Q: The target is a thioredoxin domain-containing protein from Haloarculaceae.

Target sequence: MTRFTRRGVLSATTVALGAIAGCSGGSSEGEPTGTTETPTPVPGQPLSTPVAGDPEADVTVAVYEDYACPHCATYSESVYPQVREDYLTDGTIRYEFHDFPIPVNETISWQAASAARAVQDTAGDEAYFTYSEHLFANQNQLGPDTYADLTEGLDVDGETVRAAATGELYRPTVSGDREAGIDRGVEGTPTVFVNDEPVEWEEIAYEPVQSAIEAARSDG

Starting minibinder sequence: QRERRRRRLEEFLRRFREVYRYLRRKLGEGAPINRSEIYDELFERYPELKNMPPVPVRDLEEVIRKTQ

Here is the predicted structure of the unmutated complex.
Amino acid sequence: MTRFTRRGVLSATTVALGAIAGCSGGSSEGEPTGTTETPTPVPGQPLSTPVAGDPEADVTVAVYEDYACPHCATYSESVYPQVREDYLTDGTIRYEFHDFPIPVNETISWQAASAARAVQDTAGDEAYFTYSEHLFANQNQLGPDTYADLTEGLDVDGETVRAAATGELYRPTVSGDREAGIDRGVEGTPTVFVNDEPVEWEEIAYEPVQSAIEAARSDG
Amino acid sequence: QRERRRRRLEEFLRRFREVYRYLRRKLGEGAPINRSEIYDELFERYPELKNMPPVPVRDLEEVIRKTQ
């Protein structure tokens, strides 16, 4: 019974999508060759949820997003930076990113999610959140060329990320997030929970999220 | 507050349908119309709708199905 923590996840999807020789399969099949340096997920063990802030904080904010959704780009531009400044920098909350491809775009929603998960698998959660912001900031340009270009500065091989994206290498992880979101009652994106309570908003804005976080802190 | 959110949703769905009809006429019957194409046109016409709270996927699918 060797159960690994989020940091110690041994499951990894094969990121080598080009000419695959030998017994390794492509990303769509998830055929692992073992626990080598190649980030190949073990079937049935998707990647852990990306986490920012303090993983042990009493208040958890969970967001459900689609990288092709314009409302999610609004959240990333107008809300997330304030949440980061007020609550993530000092470790006040645990912040979780959950994939929820609606999909808004049948190709981009799945590919971009796999690109971000490739960054997580190879460089960890901090790089994941930086790359996630890059994806939303460049939403209108997303495609194979930009998946690689957006890794600039992250100490991650851009061609590895592009191949994982176009091959949808992390689809088992992304699909698992989506199904869990449906089971939790997510009906659209962005959806934000604070300790299991959905944020109610008339417009996507920081104040409702801030108010929900402060309410949860008071109940503690 | 729930009433204001409902009115915003209804406004969004009306504009979504308007845009879907426009794209259907432009592209012809039988051509696939991607949700992202609908959103691109929608927010070009009505940029204020980008701040809309999450729209249930089921409601978008129903608009498409009923609008033919």

A: All structures and binding outcomes here are computational predictions, and none has been measured.

Q: What does Q1K+N34H do to the binder's hold on the target?

A: Predicted binding becomes weaker. The binder's loop residue Asn34 rests against target Asn105, whereas histidine finds no steady partner, and nearby binder Ser36 loses its hydrogen bonds to target Val104 and Asn105. Position 1 only grazes target Glu202 either way, so His34 is the likelier cause.

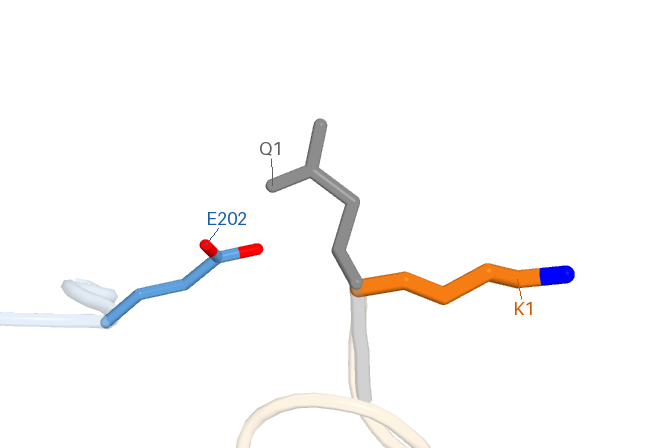
Q1K is shown near target Glu202, with the old side chain gray, the new one orange and the target blue. These views use one predicted model apiece and draw its polar contacts as dashes; the text counts only contacts that most of the models share.

Q: Does the F12L+N34I variant hold on more tightly?

A: Seemingly not; its modelled grip loosens. Phe12, in the binder's first helix, lies against target His71, which the smaller leucine hardly reaches. Binder Ile34 likewise only brushes target Asn105. Either loss could matter.

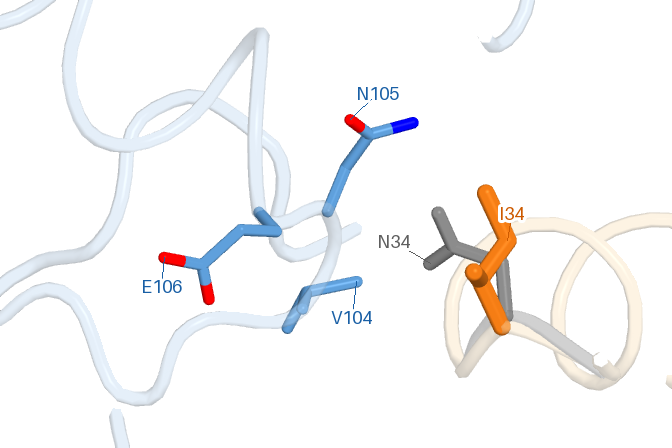
N34I is shown with target Val104, Asn105 and Glu106.

Q: Is it fair to say that N51I+P54N outperforms the parent sequence?

A: No, predicted performance is on par, so the parent sequence stays. Binder position 51 keeps its backbone hydrogen bond to target Ile204. Binder Pro54 lies across target Gly188, Thr189, Pro190 and Trp201; asparagine gives up much of that packing but bonds to the Thr189 backbone. Gains and losses may cancel.

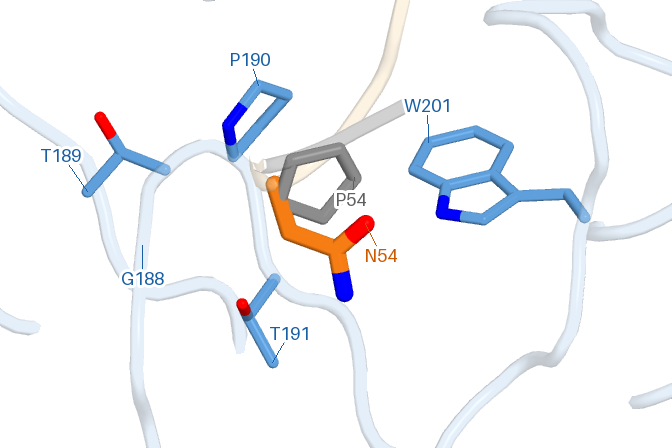
P54N is shown with target Gly188, Thr189, Pro190 and Trp201.

Q: What consequence does F12P+P53M have?

A: Predicted binding becomes much weaker. In the parent sequence, Phe12 meets target His71 and Pro53 meets target Trp201 and Glu202. The variant cannot be placed reliably, so its contacts are unknown. Proline may disrupt the first helix, and methionine may slacken the loop.

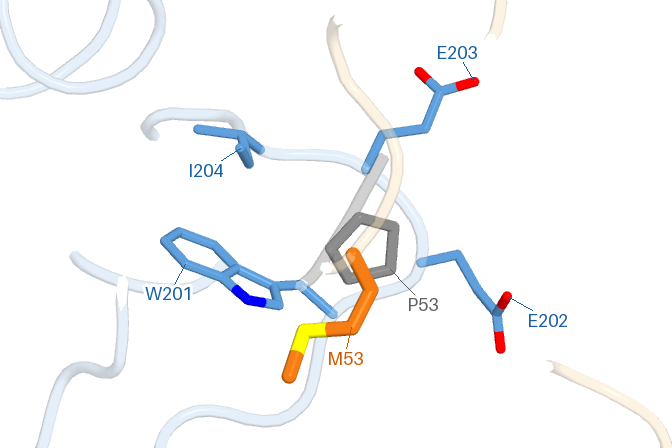
P53M is shown with target Trp201, Glu202, Glu203 and Ile204.

Q: Does Y39E+M52L give a tighter grip?

A: Seemingly not; the predicted grip loosens greatly, and no dependable bound arrangement emerges. Tyr39, in the binder's second helix, normally covers target Pro70 and Val104, a nonpolar patch that probably suits charged glutamate poorly. Binder Met52, whose backbone bonds to target His71, changes too and may contribute.

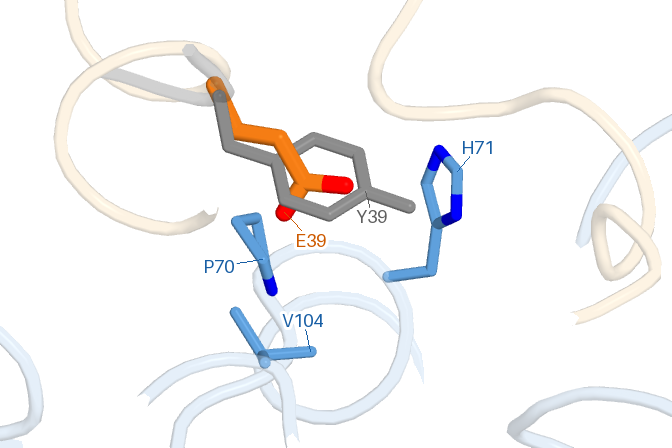
Y39E is shown with target Pro70, His71 and Val104.

Q: Does N34L+V57R outperform the parent sequence?

A: No, it is predicted to underperform. Val57, in the binder's third helix, sits against target Ile102 and bonds to the backbone of target Glu187. A long, charged arginine may fit badly there, while leucine removes the polar group beside target Asn105. The variant's placement is too uncertain to check either idea.

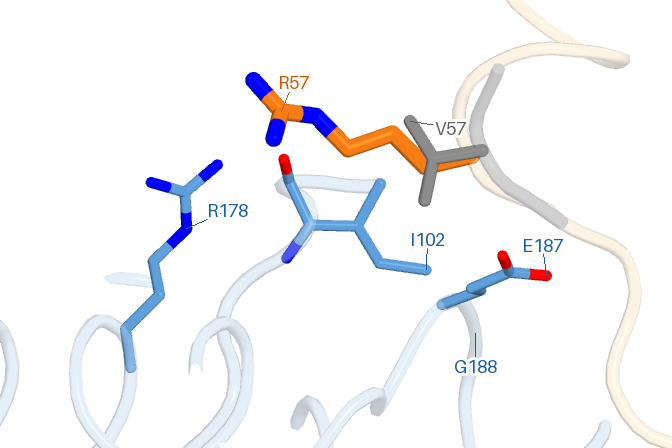
V57R is shown with target Ile102, Arg178, Glu187 and Gly188.

Q: How does L49F+M52V affect binding?

A: Predicted binding becomes stronger, and this variant becomes the parent sequence. Both binder loop positions face target His71. Leu49 scarcely reaches it, but Phe49 offers it a backbone hydrogen bond, while Val52 packs against it in place of Met52's backbone bond. The loop may sit better around the histidine, enough to offset binder Ser36 losing its bonds to target Val104 and Asn105.

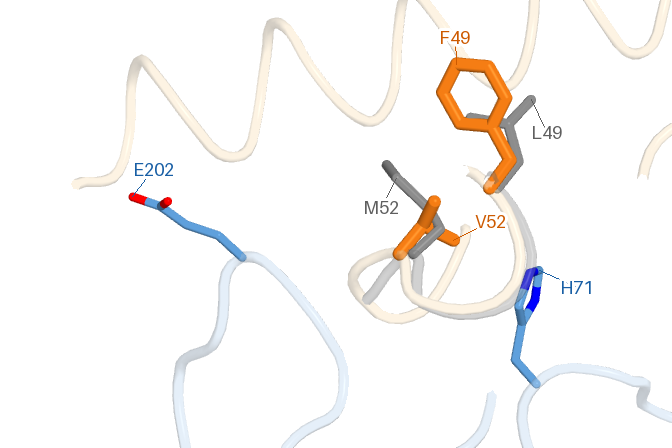
L49F+M52V is shown with target His71 and Glu202.

Q: Does adding N34E+R35K make the binder hold on more tightly?

A: Seemingly yes, by a large predicted margin, and both replacements carry forward. Binder Asn34 now only skims target Asn105, whereas Glu34 lies along Asn105 and Glu106 and bonds to the Glu106 backbone. Binder Lys35 trades arginine's contacts with target Pro103 for Ile102, keeping Val104, and binder Ser36 recovers its hydrogen bonds. Together, the pair appears to fit this target loop more closely.

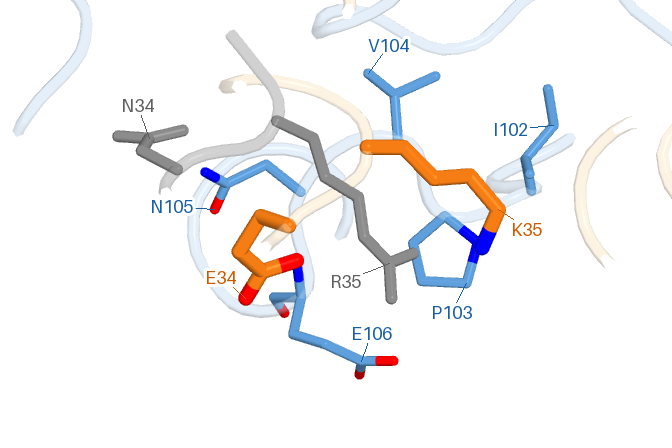
N34E+R35K is shown with the target stretch from Ile102 to Glu106.

Q: Would it be accurate to say that K35F+V57S beats the parent sequence?

A: No, it falls short in the prediction. Binder Phe35 still meets target Ile102 and Val104, adding a backbone bond, and binder Ser57 keeps valine's partners, so the local contacts explain little. Losses elsewhere may count, including the bond from binder Phe49 to target His71.

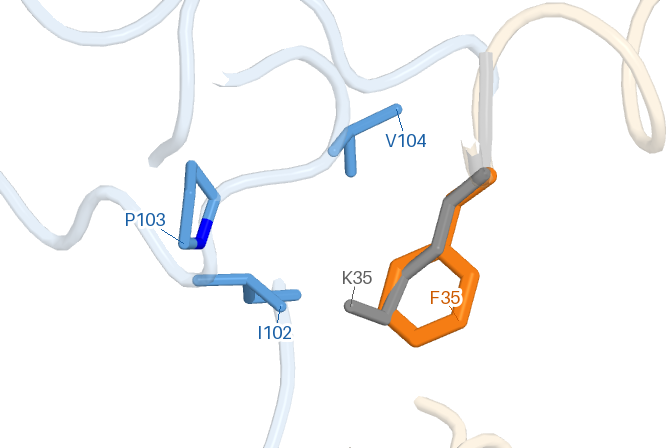
K35F is shown with target Ile102, Pro103 and Val104.

Q: What follows from S36D+P54A?

A: Computed binding becomes weaker. Binder Asp36 still bonds to target Asn105 but loses serine's packing and its backbone bond to target Val104, and binder Glu34 lets go of that loop. Binder Ala54 exchanges proline's packing for a backbone bond to target Thr189. Extra negative charge near target Glu106 is a plausible problem.

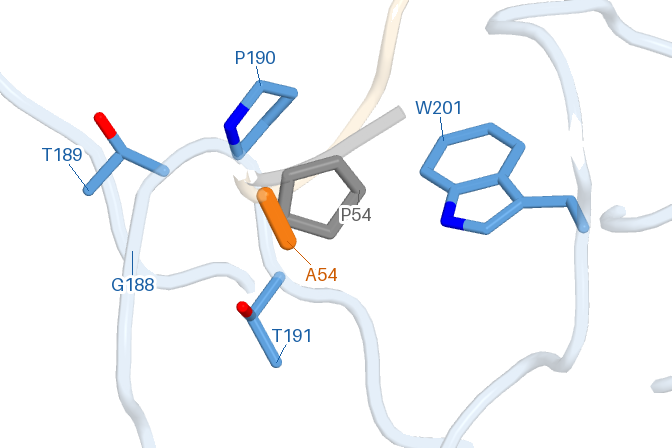
P54A is shown with target Gly188, Thr189, Pro190 and Trp201.

Q: Does R8A+F12A grip the target more firmly?

A: Seemingly not; the modelled grip is far looser. Binder Phe12 leans on target His71, and binder Arg8 lightly touches target Glu202 and Glu203; neither alanine keeps a steady contact. Binder Phe43 also leaves His71. The first helix probably needs larger side chains to reach the target.

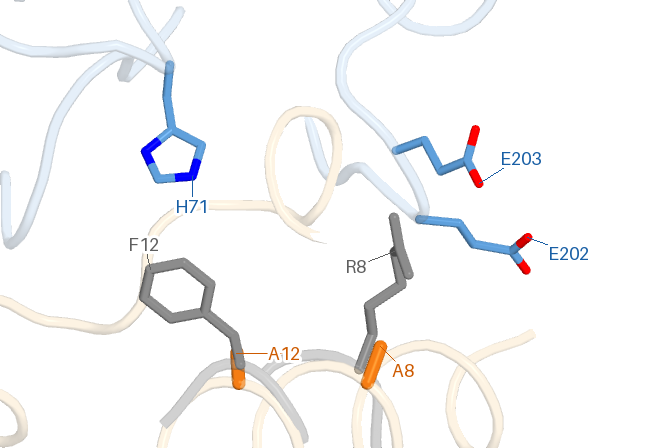
R8A+F12A is shown with target His71, Glu202 and Glu203.

Q: Is R8N+E34D an improvement on the parent sequence?

A: No, it is predicted to underperform. Binder Asp34 keeps the bond to the backbone of target Glu106 but loses glutamate's packing, and its shorter side chain puts like charges close together, which may repel. Binder Asn8 remains peripheral, and binder Asn51 loses a hydrogen bond to target Glu203.

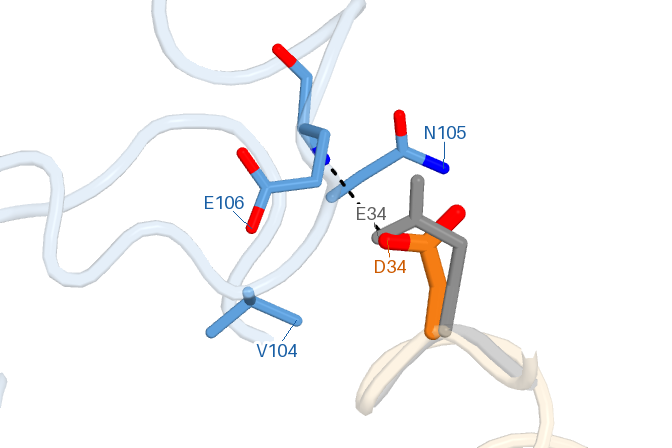
E34D is shown with target Val104, Asn105 and Glu106.

Q: What happens to binding with R4W+E34S?

A: It becomes much weaker in the prediction. Trp4, in the binder's first helix, still touches target Glu202 but cannot form arginine's salt bridge. Binder Ser34 loses glutamate's hold on target Asn105 and Glu106, probably for lack of reach. Two separate attachments suffer in this round, and their shares are unclear.

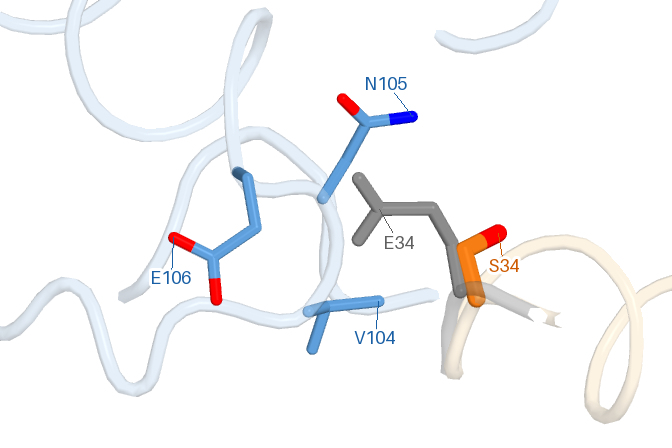
E34S is shown with target Val104, Asn105 and Glu106.

Q: Does the F43M+P54A variant hold on more tightly?

A: Seemingly yes; predicted binding improves, and it becomes the parent sequence. Met43, in the binder's second helix, keeps phenylalanine's contact with target Pro70 but leaves target His71, which gains hydrogen bonds with binder Tyr39 and the backbones of binder Lys50 and Val52. Binder Ala54 has the backbone NH that proline lacks and again trades packing for a bond to target Thr189. P54A also appears in the weaker pairing with S36D, so its partner seems to matter.

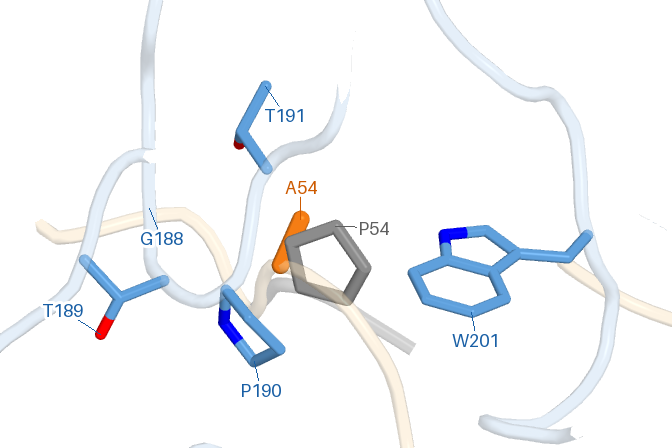
P54A is shown with target Gly188, Thr189, Pro190 and Trp201.

Q: Can R5F+K35Y be said to outperform the parent sequence?

A: No, its computed binding is poorer. Binder position 5 touches target Glu202 either way. Tyrosine at binder position 35 shifts from target Ile102 to Pro103, and binder Glu34 loses target Asn105 and Glu106. As with phenylalanine, a ring here may unsettle the neighbouring glutamate.

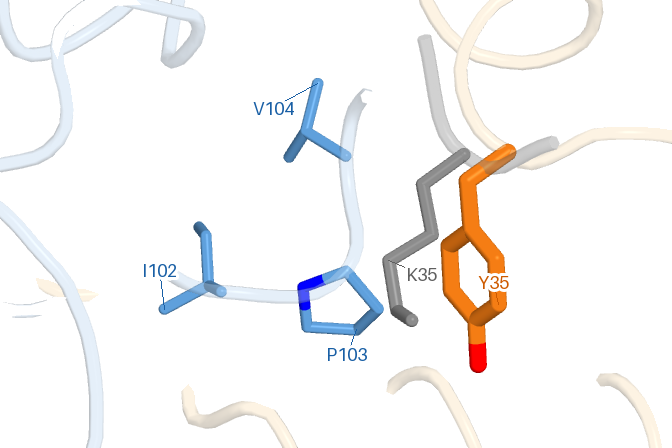
K35Y is shown with target Ile102, Pro103 and Val104.

Q: What effect does K50A+V55L have?

A: Predicted binding becomes much weaker. Binder Ala50 preserves lysine's backbone bonds to target His71 and Thr74. In the same binder loop, Val55 rests on His71, but leucine leaves it and merely grazes target Glu187 and Gly188. Binder Ala54 loses its bond to target Thr189, suggesting that the loop is displaced.

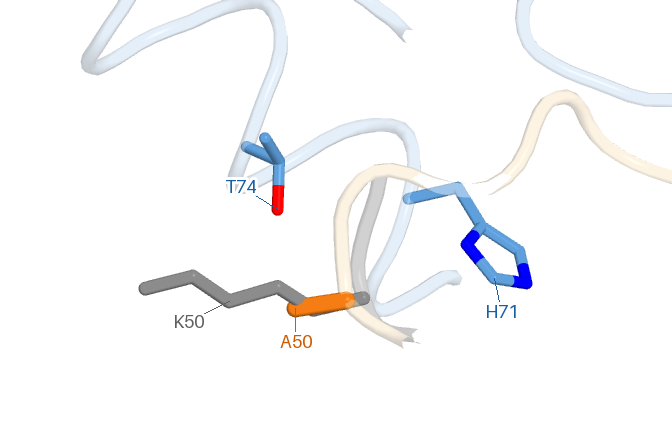
K50A is shown with target His71 and Thr74.

Q: Does E34Q+V55L tighten the hold?

A: Seemingly not; the predicted hold loosens sharply. Binder Gln34 keeps its contacts with target Glu106 but loses Asn105. Binder Leu55 again leaves target His71, and in both V55L rounds binder Pro53 loses target Ile204 while binder Ala54 loses its bond to target Thr189. That repetition implicates V55L, although it is never tried alone.

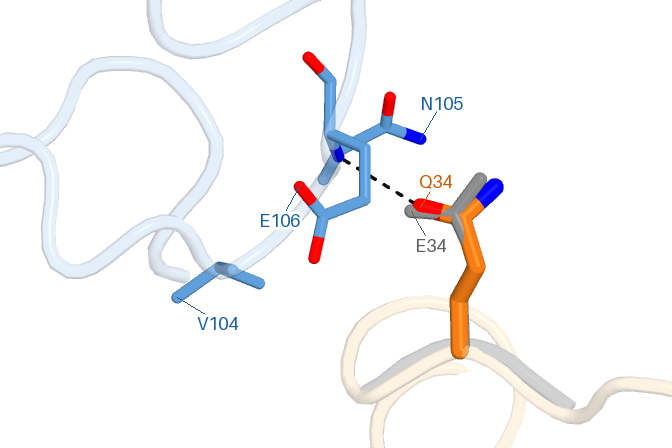
E34Q is shown with target Val104, Asn105 and Glu106.

Q: Which design comes out best overall?

A: The one carrying N34E+R35K+F43M+L49F+M52V+P54A. It has a confidently modelled interface and is predicted to bind far better than the start.

Final sequence: QRERRRRRLEEFLRRFREVYRYLRRKLGEGAPIEKSEIYDELMERYPEFKNVPAVPVRDLEEVIRKTQ

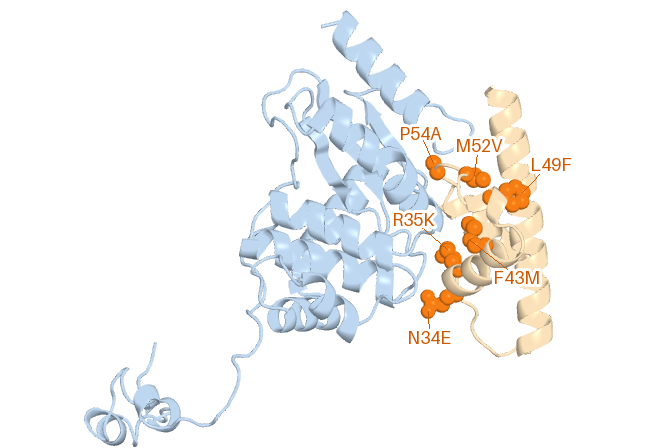
The whole final complex shows the target in pale blue and the binder in pale orange, with side chains that differ from the start as orange spheres.

Q: What does this target want from a binder?

A: The predictions favor a close fit in three areas, though paired replacements leave individual preferences as inferences. Along the target loop from Ile102 to Glu106, they favor binder Glu34 for its reach to the backbone, a slender Lys35 and a small, polar Ser36, with a compact Val57 against target Ile102.

Around target Pro70 and His71, they favor aromatic binder residues at 12, 39 and 49, a flexible Met43, and short, branched valines at 52 and 55. Many hydrogen bonds here use the binder's backbone, so loop shape probably matters. Toward target Thr189 and the stretch from Trp201 to Ile204, they favor binder Pro53 for packing, Ala54 for a backbone bond, and Arg4 and Arg8 for salt bridges with target Glu202 and Glu203.

The predictions argue against leucine at binder position 55, rings at 35, acidic side chains at 36 or 39, shortening Glu34, replacing Val57 with a polar residue, and removing either the Phe12 ring or the Arg4 charge.